# Mutating a helical minibinder against an archaeal nucleotidyltransferase domain protein

The target was a nucleotidyltransferase domain-containing protein from a Candidatus Woesearchaeota archaeon: MDINKVKRIARKYHLRILIMFGSQVQGKTHKESDLDLAFYPSTKIDEEKLLQELMDLFKRADIDLINLKTTHNHSVRYEILSTGKVLFEAEKGLKSKMEWHSYFDFVDFKKYYDLRSKLLDKKIEEMTAN

The starting binder had 65 residues: MDEIEELLEEMDELVEKMMAIKAAVKENEDLDFEVDAELNAVFNVLDKQFKELYKKLEKLVEEQQ

Predicted starting complex, target first:
């Protein structure tokens, strides 16, 4: 993989980060040959053109490309950032920063509030039982 | 129930602090990297404490059944 070509693509498309993830990084041995890539752009970009240039770079047509800025699945975003391999980052430490920021979006306190509510309801019932 | 109530109060305080950090980070995308890293460290401590208390809470609830 040509590091200089990666940098040129990242600069052309204003990418803050480019990550490889999925089975090829996590050590799973599947016959499935898809290359899973994720990126975070600083501005709106032509994703179809980016995909085409990445296919040329990796010499593969089987690339799955995820936009980390626009994906709605918080757990997928966190998994990609926590387990993926950085191919490009615009500044040192950006993956780590994005990883813990994505944890914020992933973490909610619904389980705690649900349990808390059940305990409050039980206490009210005990105080009014006779 | 005094033990459970004290635990809920402590956990509520931790949640409040973690949500305040989350809000500060999300509202200010231009945070200095050093400030961001300090908030991360504080958040991680609070999150670990919350998880430990959550386990205690679950155990206490199970023991009362």

The binder's two helices lay against a mostly helical stretch of the target, running from aromatic W100, Y103 and F104, past F109 and Y112, to L115, L119 and K123. All structures and binding effects here were computed predictions, not measurements. Each step was compared with the reference, the best design up to that point.

## Step 1: K26->F

Binder K26, in helix 1, formed a salt bridge with target D105. With K26->F, the modelled complex seemed far more loosely bound. No reliable pose emerged, but a phenyl ring cannot pair with a carboxylate, which may have contributed. The mutation was dropped.

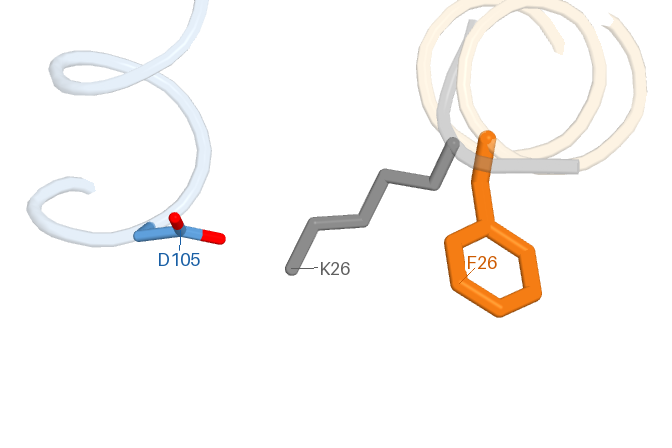
K26->F overlaid on the earlier pose near target D105, with the old side chain gray, the new one orange and target residues blue. The close-ups each come from a single predicted structure, whose polar contacts are dashed; the text follows the consensus of the predictions, so the two can differ.

## Step 2: L57->R

L57, in helix 2, rested against target L115 and L119. Introducing L57->R sharply decreased predicted affinity and left the binder's placement uncertain. A long, charged side chain was probably a poor neighbour for two leucines. L57 stayed.

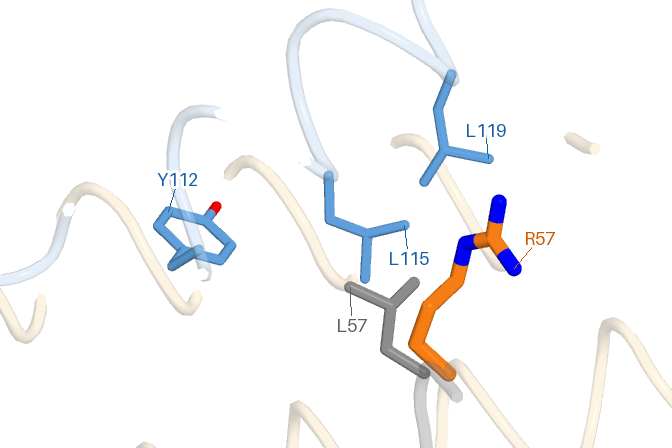
L57->R overlaid on the earlier pose, with target Y112, L115 and L119.

## Step 3: V25->G

V25, in helix 1, touched target W100, H101 and F104. V25->G produced weaker predicted binding and no dependable pose. Glycine offers no side chain for packing and tends to destabilize helices, and either could have mattered. It was not kept.

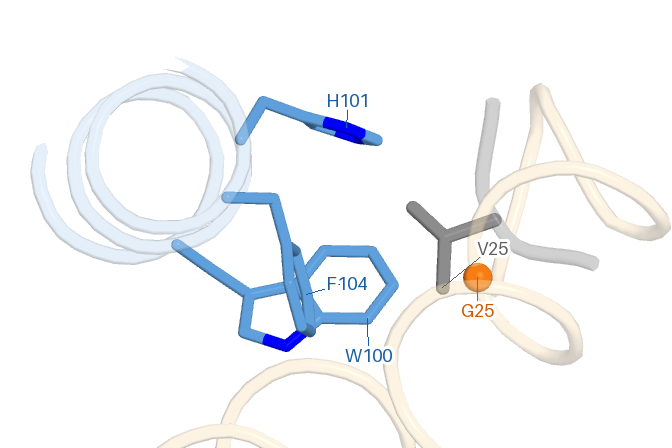
V25->G with target W100, H101 and F104.

## Step 4: Y54->V

Y54, in helix 2, lay against target Y112 and L115. Compared with the reference, Y54->V was predicted to reduce affinity, so tyrosine stayed.

Valine touched only target K111. Binder E58 picked up K111 and L115, but E5, L8 and D12 lost packing against target K123, L119 and R116, respectively. Valine was probably too short to fill the ring's place.

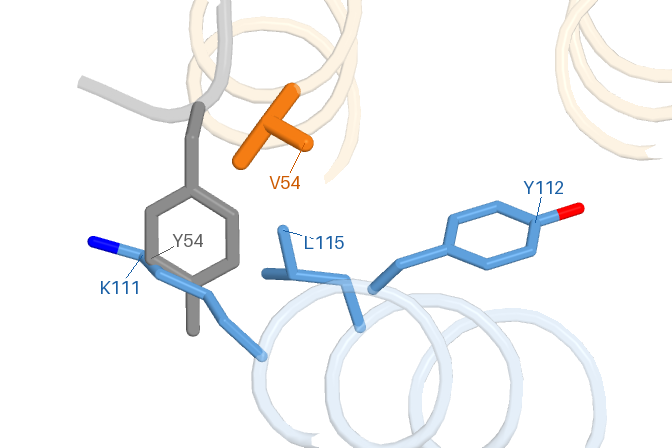
Y54->V with target K111, Y112 and L115.

## Step 5: M11->I, D12->Y, K22->Y

In helix 1, M11 touched target Y112, while D12 hydrogen-bonded to it and formed a salt bridge with target R116. K22 lay against target F104 and hydrogen-bonded to its backbone.

Following these mutations, the complex showed severely impaired predicted binding, with no trustworthy pose. Losing two charged partners was a plausible cause, though no single mutation could be blamed. None was kept.

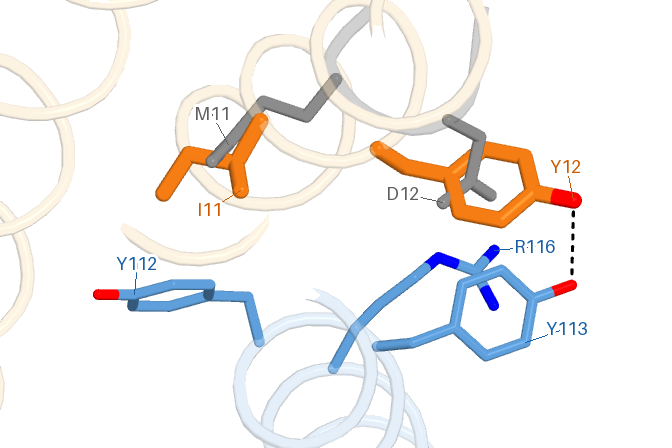
D12->Y and M11->I with target Y112, Y113 and R116.

## Step 6: L8->W, V25->G, K26->R

L8, in helix 1, contacted target Y112, R116 and L119, and made a backbone hydrogen bond to Y112. V25 sat by the target's W100, H101 and F104, and K26 paired with its D105.

Against the reference, this variant lost heavily on predicted affinity and could not be placed reliably. V25->G had already hurt alone, and bulky tryptophan may have added crowding. The set was discarded.

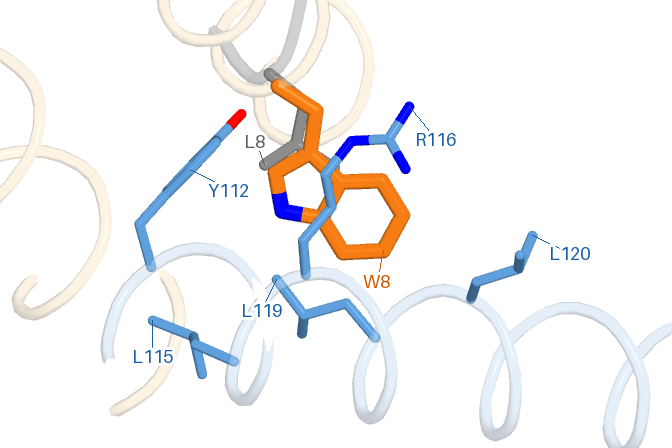
L8->W overlaid on the earlier pose, with target Y112, L115, R116, L119 and L120.

## Step 7: N40->F

N40, in helix 2, touched only target W100. With N40->F, the modelled complex seemed more tightly bound, and this became the reference.

F40 reached target W100, Y103 and F104, so a ring likely suited this aromatic cluster better than a small polar amide. The pose also shifted. Binder I21 met target F104, E29 met H101, and K22 hydrogen-bonded to the V107 backbone. Meanwhile, binder E5, L8 and V25 lost packing against K123, R116 and W100, respectively.

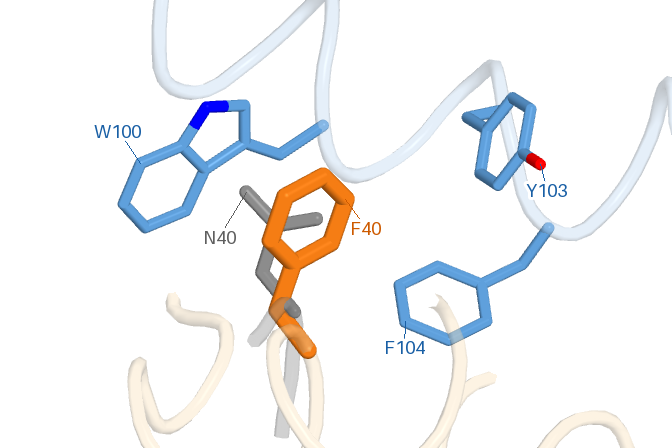
N40->F with target W100, Y103 and F104.

## Step 8: M11->L

M11 leaned on target Y112. Introducing M11->L left predicted affinity essentially unchanged. Leucine held the same contact, and binder V15 gained one with target Y113. Either hydrophobic side chain apparently served, and M11 stayed.

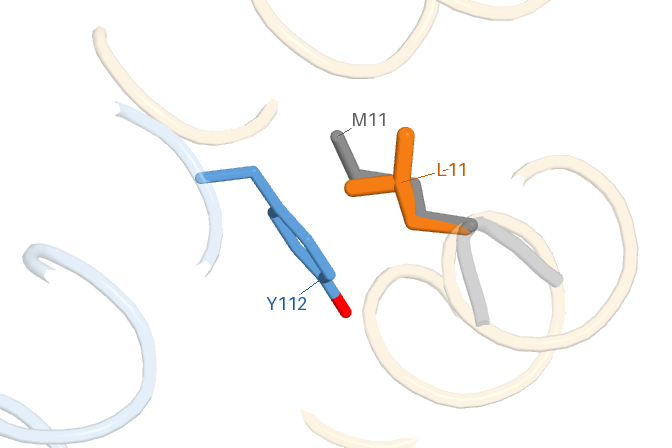
M11->L with target Y112.

## Step 9: D47->N

D47, in helix 2, hydrogen-bonded to target Y103. D47->N produced virtually unaltered predicted binding. Asparagine kept the bond and binder N44 added another to Y103, suggesting that the negative charge was dispensable. The reference stood.

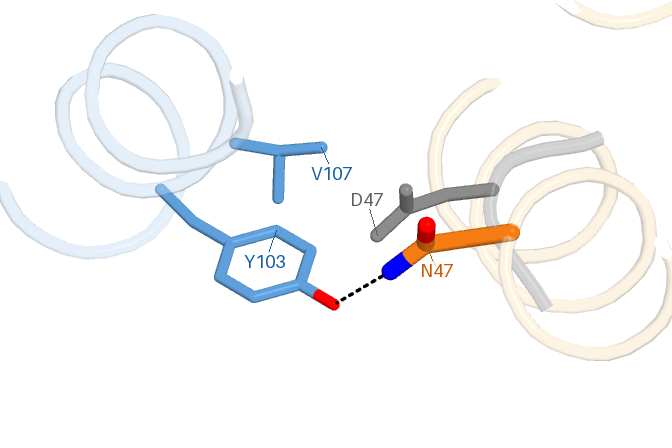
D47->N with target Y103 and V107.

## Step 10: L8->M, K26->F, D36->L

L8 contacted target Y112 and L119, while K26 and helix 2's D36 no longer had steady target partners. Together, the mutations were predicted to reduce affinity greatly, and were dropped.

No credible pose emerged. K26->F was the main suspect, given step 1, but this reference had no steady K26 salt bridge to lose, so the contacts did not explain the result.

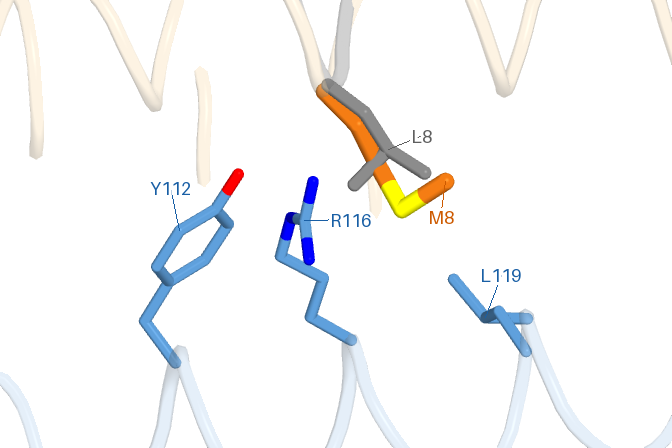
L8->M overlaid on the earlier pose, with target Y112, R116 and L119.

## Step 11: D12->V, E29->Y, F43->Y

D12 bonded to target Y112 and R116, loop residue E29 touched target H101, and F43 in helix 2 nestled against target Y103, F104 and V107.

Following these mutations, predicted binding was badly impaired and the pose was unresolved. Valine could not replace D12's polar bonds, and a hydroxyl at 43 may have fitted poorly, but the effects were not separated. All three were discarded.

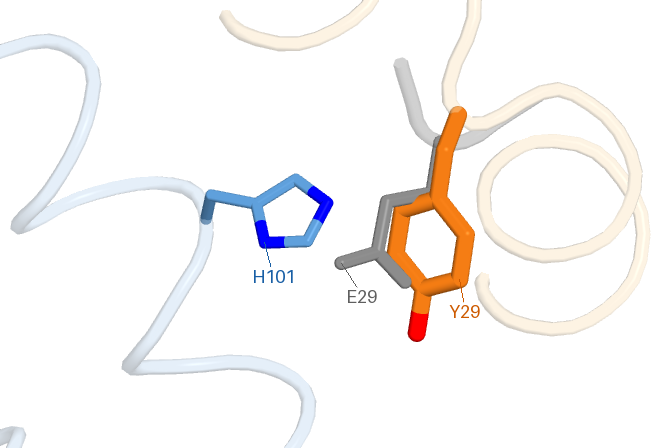
E29->Y overlaid on the earlier pose, with target H101.

## Step 12: L57->T

L57 now touched target Y112 and L115. Against the reference, L57->T roughly tied on predicted affinity and was not adopted.

Threonine only grazed L115. Binder L8 regained target R116, and binder D32 lost a salt bridge to target R16. Since so little packing sufficed at 57, step 2 probably reflected arginine's charge or length.

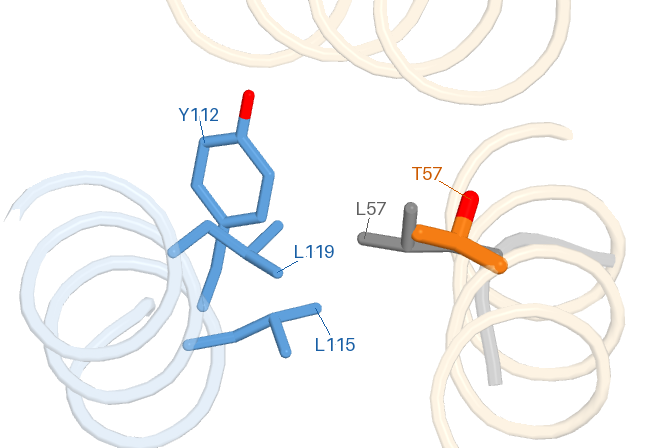
L57->T with target Y112, L115 and L119.

## Step 13: V15->I, F33->M, D36->L

V15, in helix 1, touched target F109 and Y112. F33, in helix 2, contacted target R16, Y40, K97, M98 and H101, while D36 had no steady partner. With these mutations, the modelled complex seemed more tightly bound, and the variant became the reference.

I15 kept valine's partners, M33 settled against target G93, K97 and W100, and L36 covered K97 and W100. Binder L8 regained target R116, while binder E29, D32 and E34 lost contacts with H101, R16 and K97, respectively. Better nonpolar coverage of W100 may have outweighed those losses, though the credit belonged to the set.

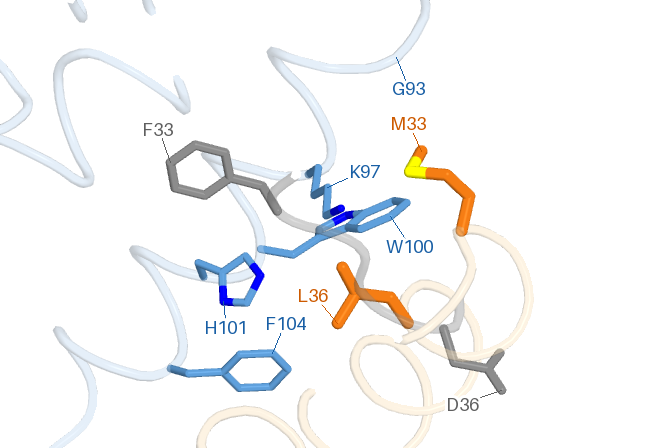
F33->M and D36->L, with the old binder overlaid on the new pose beside target G93, K97, W100, H101 and F104.

## Step 14: M11->I, K22->F, L36->N

M11 touched target Y112, L36 covered target K97 and W100, and K22 lay on target F104 while hydrogen-bonding to the F104 and V107 backbones.

Introducing these mutations greatly decreased predicted affinity, leaving no convincing pose. Phenylalanine could not supply lysine's hydrogen bonds, and asparagine made position 36 polar again. Either could have been costly, as could β-branched isoleucine at 11. None was kept.

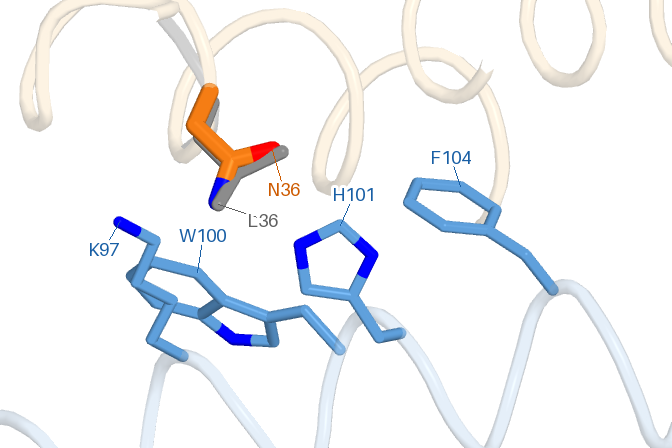
L36->N overlaid on the earlier pose, with target K97, W100, H101 and F104.

## Step 15: V25->A, N44->K, Y54->F

V25 touched target F104, N44 in helix 2 just brushed target Y103, and Y54 contacted target K111, Y112 and L115. These mutations produced tighter predicted binding and were carried forward.

A25 and F54 kept their predecessors' partners, while K44 lay against Y103. Binder K22 traded its hydrogen bond to target V107 for a salt bridge with target D105. Alanine's helix preference and lysine's longer reach may have helped, but neither was tested alone.

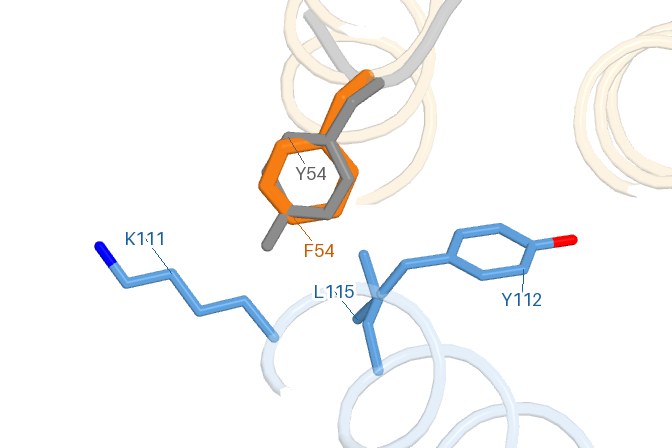
Y54->F with target K111, Y112 and L115.

## Step 16: L8->M, E9->A, D47->N

L8 contacted target Y112, neighbouring E9 had no steady partner, and D47 hydrogen-bonded to target Y103 and touched V107. The combination was predicted to leave affinity about the same, so the reference stood.

M8 added target R116, A9 stayed out of contact, N47 kept both partners, and binder D12 gained packing against Y112. The swaps at 8 and 47 were apparently conservative enough to preserve the interface.

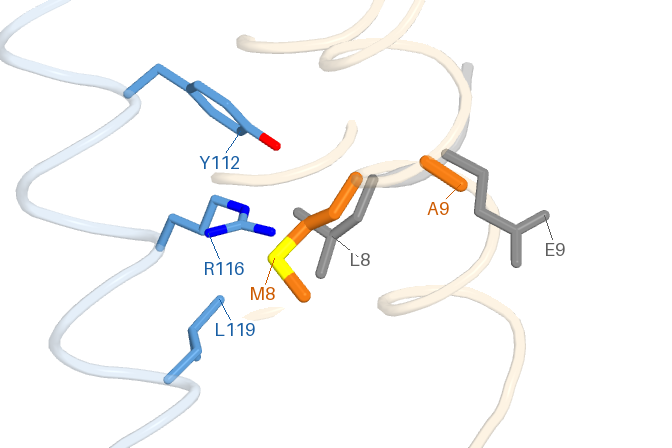
L8->M and E9->A with target Y112, R116 and L119.

## The final design

The best design overall came from step 15: MDEIEELLEEMDELIEKMMAIKAAAKENEDLDMEVLAELFAVFKVLDKQFKELFKKLEKLVEEQQ

It carried V15->I, V25->A, F33->M, D36->L, N40->F, N44->K and Y54->F. Its interface was confidently modelled, and its predicted binding was far stronger than the starting design's.

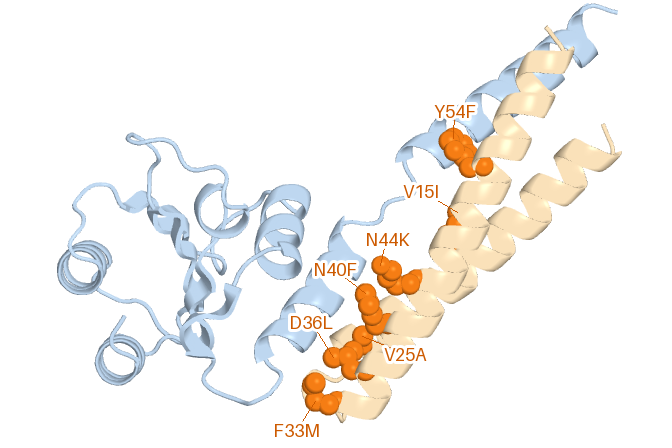
The final complex, with the target pale blue, the binder pale orange and side chains that differ from the start as orange spheres.

## What this target wants from a binder

The predictions favored nonpolar coverage of the target's aromatic residues. The clearest case was phenylalanine at binder position 40, against target W100, Y103 and F104, with F43 alongside. Methionine at 33 and leucine at 36, introduced together with I15, covered target K97 and W100. Around target F109, Y112 and L115, the favored design used hydrophobic residues at 8, 11, 15, 18, 19 and 50, plus a ring at 54 that needed no hydroxyl.

The favored polar partners were D12 for target Y112 and R116, lysines at 22 and 26 for target D105, and aspartate or asparagine at 47 for target Y103.

The predictions argued against glycine at 25, phenylalanine at 26, valine at 54 and arginine at 57. Replacing D12 or K22 with hydrophobic or aromatic residues also looked risky, although those mutations were only tested in combinations.